Interviewer: Our target is a glutamine amidotransferase type-2 domain-containing protein from Christiangramia sp., possibly just one domain of it.

The target sequence is MTEKRQPMMKDAVNAQKEFPHYVDCTSKRSFIGDINEHALFADGFDSAIVGYDASSYCVVYNYDKCLKVLMERDDMSYPEAHEFMEFNVVGAYVGDFTPIFVHTL

The starting 64-residue minibinder is GSRLIVLPYDELRLAREVSPDFVRLEFERPDGSIVSIVVLRAEAEPFLESLGLEVERPYRRRAR

Predicted starting complex, target first:
């Protein structure tokens, strides 16, 4: 890495302070990608990653956090976010490593 | 089919530390099948605390 970005360093520090633990979104993708190089991710929902399925190695997302992303980032109402998830995300099949979305955590 | 699954806390049978940052959770479903996920400890801790459960440690701490 020959290029340095001063604003990116400051933004990274702020992002670390906003998470309840030191593992950031990039670390979550990297960790799961090291376990399953074929892992499929739902674009834009990295903050909702909670882990992976131990049998299939599919990525596991917190469903309520996915709704929160849509409501906060994309200014959706709750009914709009719920409809978006139902029609565009949780019902999609994109292969054997299609992500799983968990409600209850 | 839908990739949304519900994992009720009363189906939880195992919580085991995999690393300092990750916990393995196992749920026994009503049909007898097992769902096993590895999750960030911070994501699992509020859930486990509400149940009064603690994470099991690996057997690597046996003293002399």
């Amino acid at each position: 890495m020959t290029e340095k970005r001063q604003p990116m360093m400051k933004d990274a520090v702020n992002a670390q302070k906003e998470f309840p633990h030191y593992v950031d979104c990039t670390s979550k993708r990297s960790f799961i990608g090291d376990i399953n190089e074929h892992a499929l991710f739902a674009d834009g929902f990295d903050s909702a990653i909670v882990g992976y399925d131990a049998s299939s190695y599919c990525v596991v997302y917190n469903y309520d956090k996915c709704l929160k992303v849509l409501m906060e980032r994309d200014d959706m109402s709750y009914p709009e976010a719920h409809e978006f998830m139902e029609f565009n995300v949780v019902g999609a099949y994109v292969g054997d490593f299609t992500p799983i979305f968990v409600h209850t955590l | 089919g839908s990739r949304l699954i519900v994992l009720p806390y009363d189906e939880l049978r195992l919580a085991r530390e995999v690393s300092p940052d990750f916990v393995r959770l196992e749920f026994e479903r009503p049909d007898g099948s097992i769902v096993s996920i590895v999750v960030l400890r911070a994501e699992a801790e509020p859930f486990l605390e509400s149940l009064g459960l603690e994470v099991e440690r690996p057997y690597r701490r046996r003293a002399r």

Where does it sit?

Designer: It pairs backbone to backbone with the target's strands around V50 to Y52 and F101 to H103, and reaches the helical residues K28, F31 and K65. All structures and binding effects here are computed, not measured.

Interviewer: Each round mutates the best binder design so far. Can I order S2Y with L4I without worrying about losing binding?

Designer: No, predicted binding drops. The binder's Y2 reaches target Y93, but branched I4 loses leucine's contact with target F101, and binder R3 loses hydrogen bonds to the target's backbone. We keep the starting design.

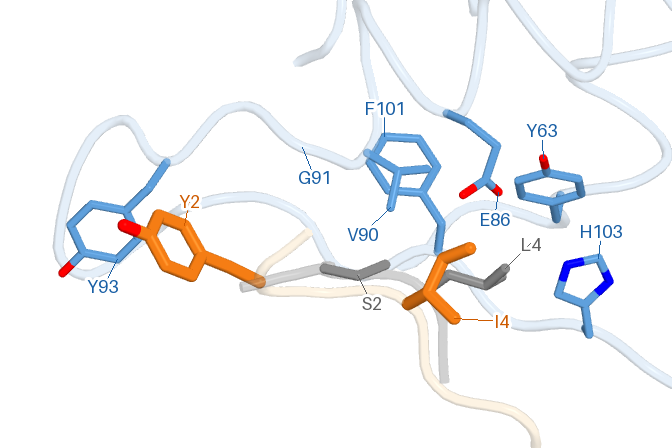
L4I and S2Y near target Y63, V90, Y93 and F101, with old side chains gray, new ones orange and target residues blue. Dashes in these pictures mark polar contacts in a single prediction; the discussion ignores those that don't recur across predictions.

Interviewer: Do G1S and L40F leave affinity intact?

Designer: Predicted affinity actually increases. The binder's L40 rested against target K28, whereas F40 also reaches F31, I32, V50 and G51. The ring probably fills this largely hydrophobic patch better, though the mutations aren't tested separately. Position 1 still only grazes the target. Both carry forward.

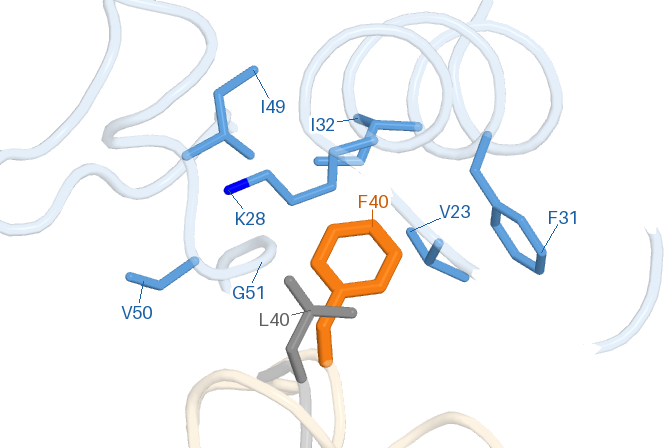
L40F beside target K28, F31, I32, V50 and G51.

Interviewer: Do V6Y and S36W weaken or strengthen the grip?

Designer: They weaken it, in the prediction. Binder position 6 trades target L105 for H103. W36 keeps serine's backbone bond to target A54, but its large ring adds no contact. Neither is kept.

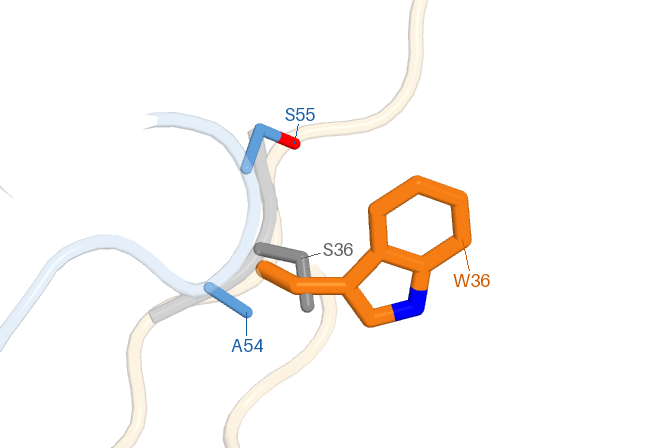
S36W beside target A54 and S55.

Interviewer: Could V38M with V39L cost some grip?

Designer: Yes, the modelled grip loosens, so we discard them. Both strand positions keep their target partners, Y52 and V50, and M38 adds A54. Elsewhere, however, binder R3 loses its hold on target V90, P99 and I100.

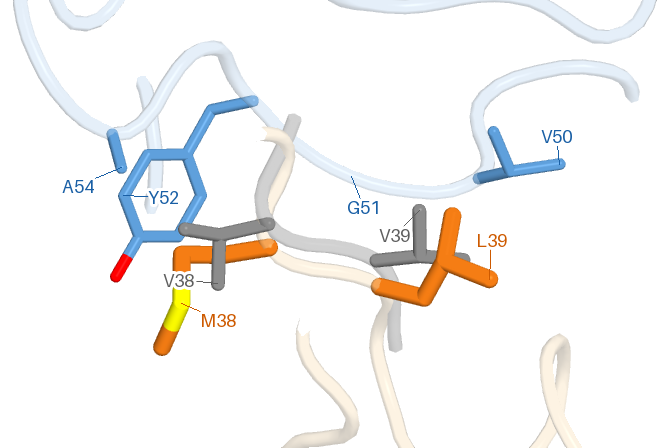
V38M and V39L near target V50, Y52 and A54.

Interviewer: Is binding lower or higher after S2G and F40R?

Designer: Far lower, as predicted, so both go. Binder position 2 remains peripheral. R40 keeps the backbone bond to target V50 but loses all the ring's packing. A charged chain probably suits that greasy patch poorly, especially beside target K28.

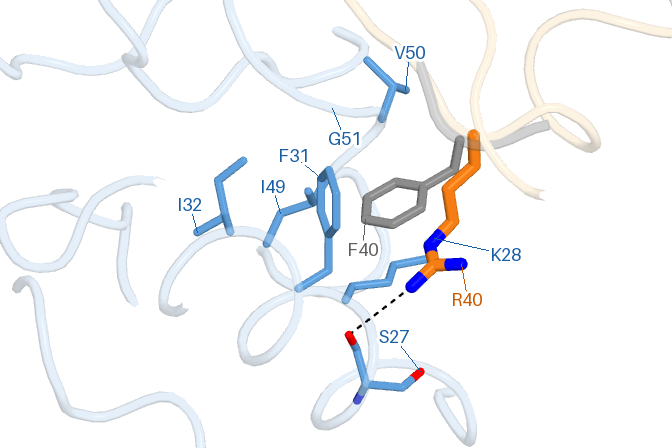
F40R near target K28, F31, I32 and V50.

Interviewer: Can I safely order R3V with V38L?

Designer: No, binding likely drops. Valine in this binder loop touches target V90 and T98, but loses arginine's hydrogen bonds to the V90, T98 and P99 backbone. L38 merely preserves the contacts with target Y52. We pass on both.

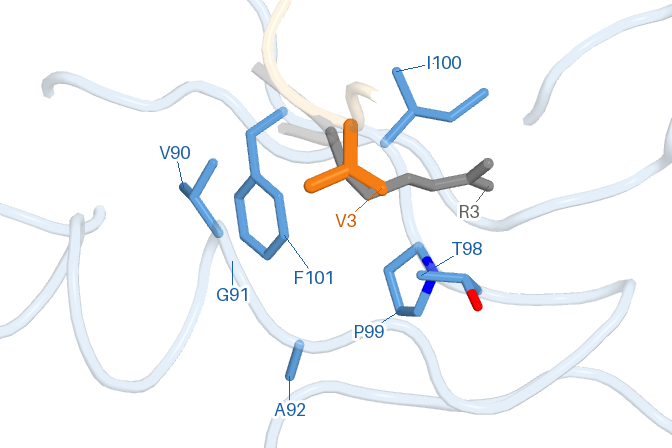
R3V near target V90, T98, P99 and F101.

Interviewer: Does affinity survive S1L and R3K?

Designer: Predicted affinity falls, and neither stays. The binder's L1 finds no stable partner. K3 keeps the positive charge yet loses the bonds to target V90, T98 and P99, suggesting that arginine's forked hydrogen-bonding tip matters beyond its charge.

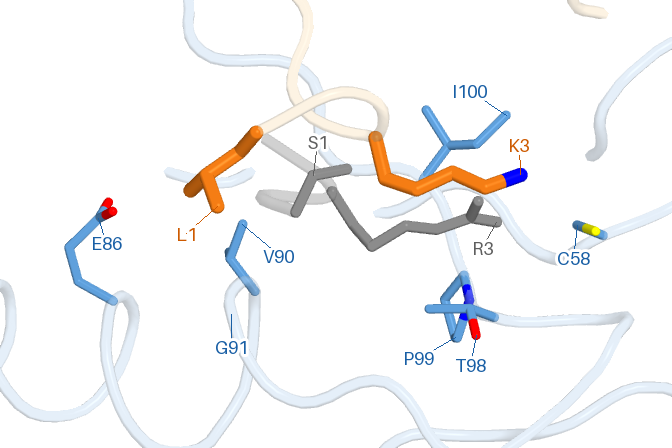
R3K and S1L near target V90, T98, P99 and I100.

Interviewer: Which way do E43K and F47M move the grip?

Designer: Toward a weaker one, computationally. In the binder's helix, E43 formed salt bridges with target K28 and K65, where lysine now puts like charges together. M47 also loses phenylalanine's contact with target T104. Both are dropped.

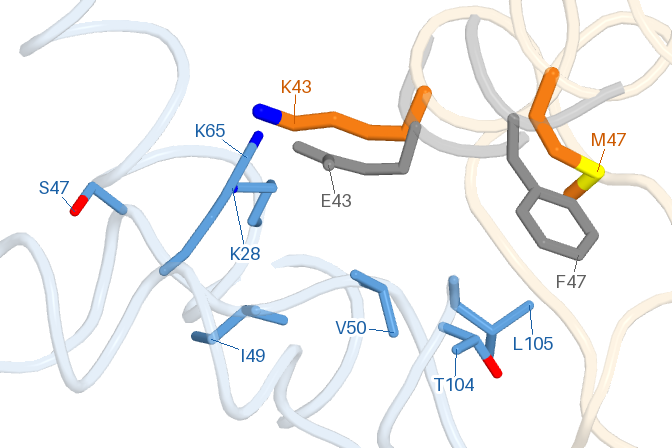
E43K and F47M near target K28, K65, T104 and L105.

Interviewer: Could V6A and I37K loosen the hold?

Designer: Yes, the predicted loss is large, so we reject them. Binder K37 gains a salt bridge to target D53, but small A6 loses target L105. The pose shifts, and binder L7 loses its backbone bond to target H103. A new charge pair evidently cannot guarantee improvement.

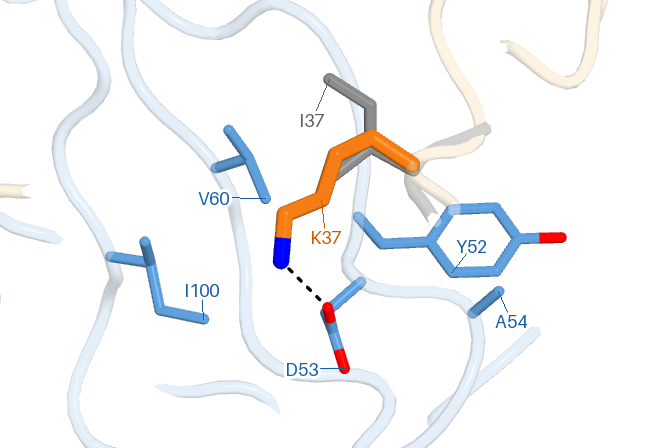
I37K near target Y52, D53 and V60.

Interviewer: Is binding lower or higher with P8S and V38N?

Designer: Higher, by prediction. Binder N38 keeps valine's packing and backbone bond with target Y52 and adds another hydrogen bond to it. S8 has less contact with target L105 than proline did, but neighbouring binder L7 gains a backbone bond there. Either mutation could be responsible, and both join the best design so far.

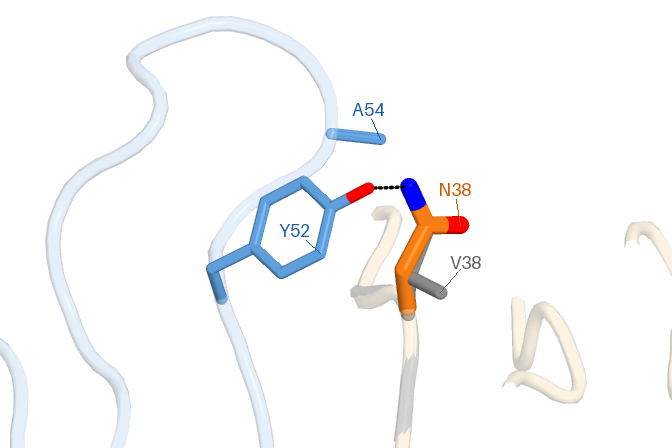
V38N beside target Y52 and A54.

Interviewer: Can I order S2Y with E43D and expect binding to hold?

Designer: No, expect it to drop. Binder D43, though shorter, retains the salt bridges to target K28 and K65. Y2 has no lasting contact, and binder R3 loses its bonds to target V90 and P99, which may explain the decline. We keep neither.

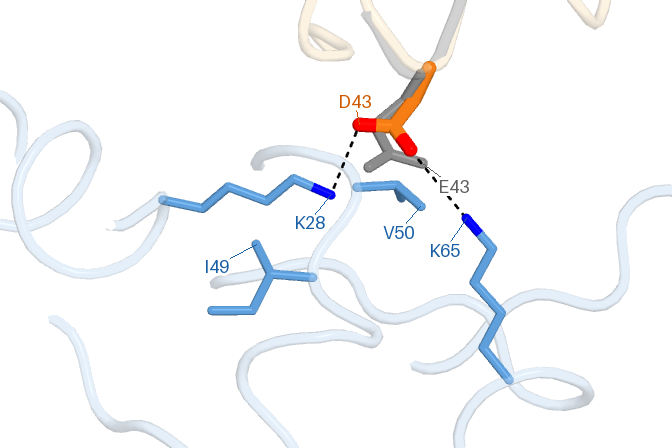
E43D near target K28, V50 and K65.

Interviewer: Do V6L and F40W preserve affinity?

Designer: No, computed affinity drops, so both are set aside. Binder W40 touches the same target residues as phenylalanine, gaining none for its bulk. L6 loses target L105, and backbone bonds from binder L7 and R3 disappear, so tryptophan cannot be singled out.

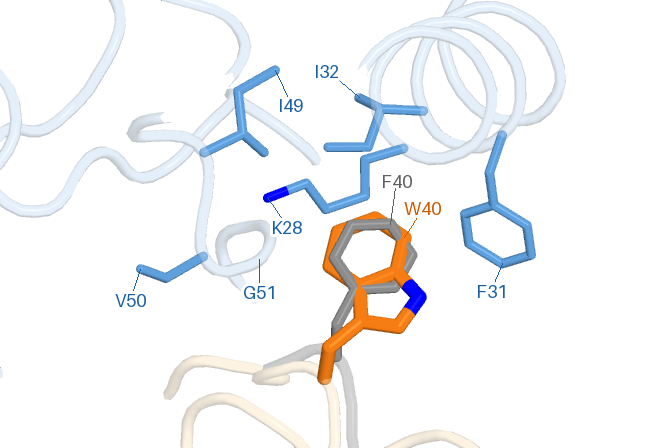
F40W beside target K28, F31, I32 and V50.

Interviewer: Do S1W and S2N strengthen or weaken the grip?

Designer: They weaken it sharply in the model and aren't retained. At the binder's tip, W1 reaches target Y93, while N2, like serine, only brushes V90. Binder R3 loses its bond to target P99, but the contacts don't explain so large a fall.

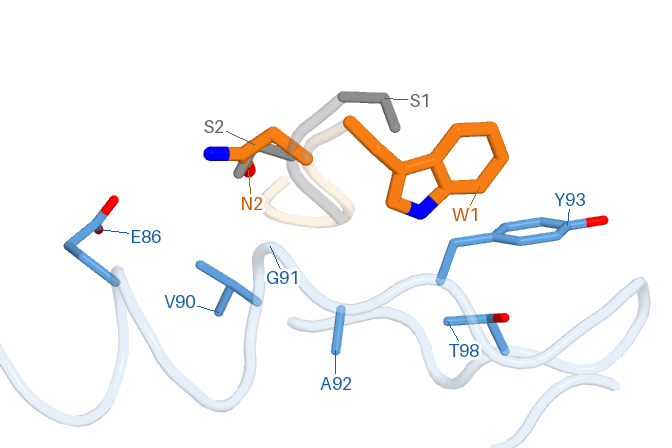
S1W and S2N near target V90, G91 and Y93.

Interviewer: Could R3L with V39R cost any grip?

Designer: Yes, a great deal is predicted to go, and so do these mutations. No reliable pose emerges, leaving the new contacts unknown. Leucine cannot make the side-chain hydrogen bonds of binder R3, and R39 introduces charge where valine met target V50. Either might be disruptive.

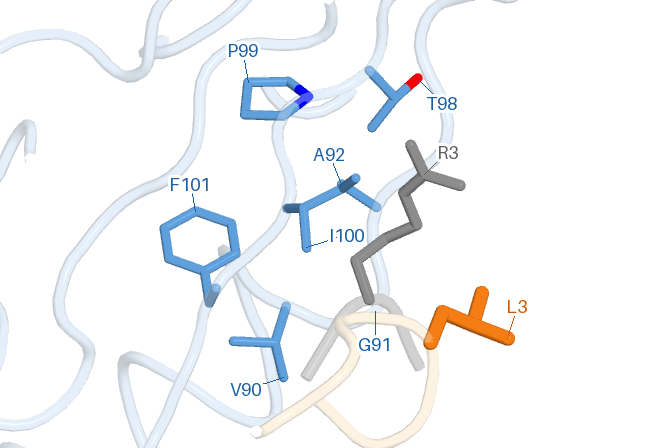
R3L near target V90, T98 and P99, with the variant laid onto the earlier design's pose.

Interviewer: Does binding end up lower or higher after R3W and F22M?

Designer: Lower, in the prediction. Binder W3 lies against target V90, G91, Y93 and T98 and bonds to the V90 backbone, yet loses the hydrogen bonds to T98 and P99. M22 trades target I35 for F31, which binder D21 stops touching. Neither carries forward.

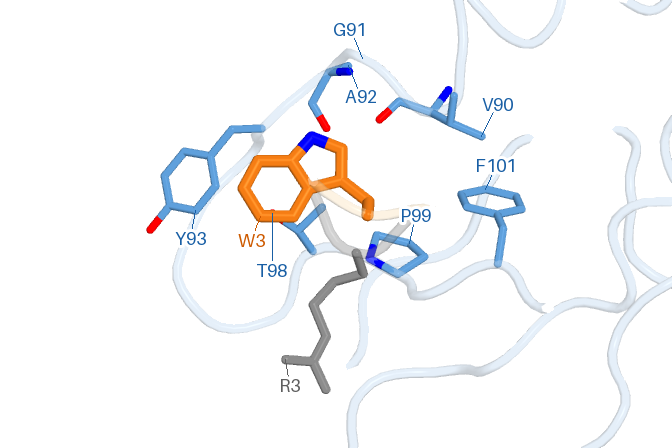
R3W near target V90, G91, Y93 and T98.

Interviewer: Can I order I5A and F47Y without sacrificing binding?

Designer: No, binding is expected to fall, so we leave them out. Shrinking the binder's strand residue I5 removes packing against target I100 and a backbone bond to H103, and binder R3 loses bonds too. Y47 simply keeps the contact with target T104.

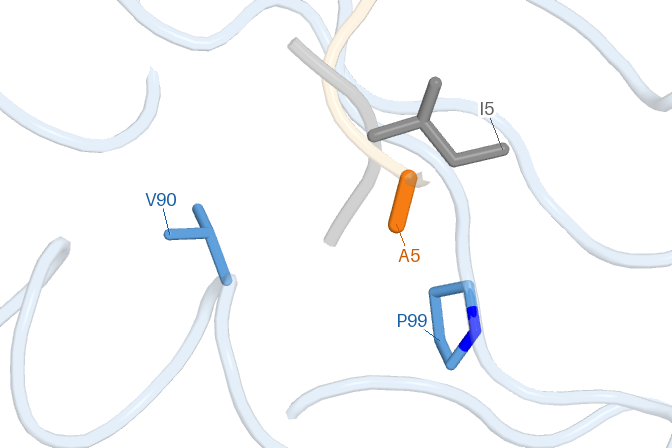
I5A near target V90 and P99, with the old binder laid onto the new pose.

Interviewer: Is affinity intact after L7A and E43Q?

Designer: No, predicted affinity declines. Binder A7 bonds to target T104 but gives up V102 packing and the backbone pairing with H103 and L105. Neutral Q43 replaces the salt bridges with hydrogen bonds to target K28 and I49, probably a poorer match beside lysines. Both are discarded.

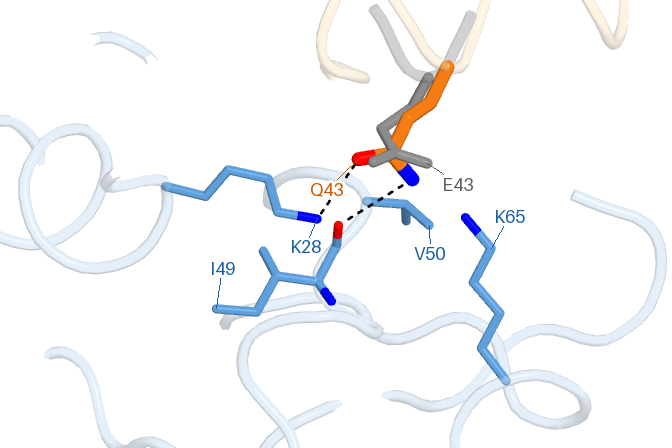
E43Q near target K28, I49, V50 and K65.

Interviewer: Do R24L and F40K weaken or strengthen the hold?

Designer: They weaken the modelled hold, and we take neither. Binder position 24 only skims target A54 either way. K40, like arginine earlier, keeps just the backbone bond to target V50, again suggesting this patch prefers a hydrophobic partner.

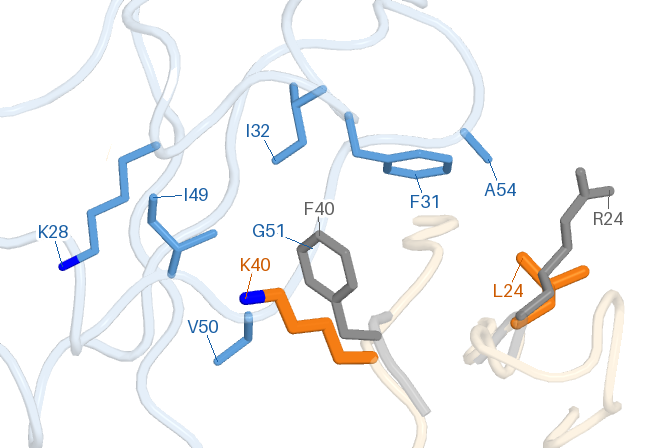
F40K and R24L near target K28, F31, I32 and A54.

Interviewer: Could S2L and R24K cost some grip?

Designer: Yes, the predicted grip loosens. Binder L2 makes no persistent contact, and K24 stays marginal beside target A54. Binder S1 gains a hydrogen bond to target V90 while binder R3 loses its own, a trade that doesn't clearly explain the outcome. Neither is adopted.

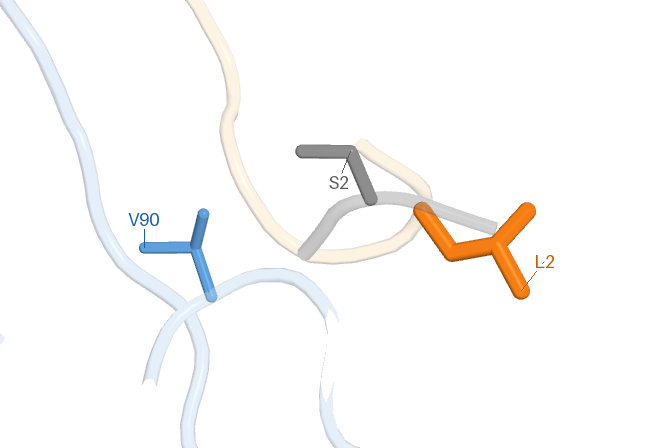
S2L near target V90.

Interviewer: Which design comes out best overall?

Designer: The one carrying G1S, P8S, V38N and L40F, predicted to bind far better than the start, with a confidently modelled interface.

Its sequence is SSRLIVLSYDELRLAREVSPDFVRLEFERPDGSIVSINVFRAEAEPFLESLGLEVERPYRRRAR

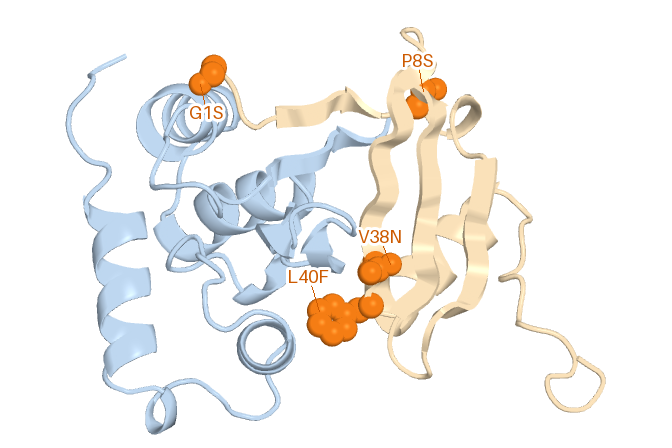
The final complex, with the target pale blue, the binder pale orange and side chains that differ from the start as orange spheres.

Interviewer: So what does this target want from a binder?

Designer: The predictions favor backbone pairing along both target strands, supported by fitted side chains. On one side, that means binder R3 bonding to the backbone of target V90, T98 and P99, followed by hydrophobic L4, I5, V6 and L7 against target Y63 and I100 through L105.

On the other, they favor hydrogen-bonding N38 at target Y52, compact V39 at V50, and F40 in the patch around target F31 and I32. Binder E43 supplies negative charge between target K28 and K65, while F22 and F47 add aromatic contacts.

They disfavor positive charge at binder positions 40 and 43, replacing R3, trimming positions 5 to 7 to alanine, and adding bulk at positions 1 and 2. Because the mutations come in pairs, each of these preferences remains an inference.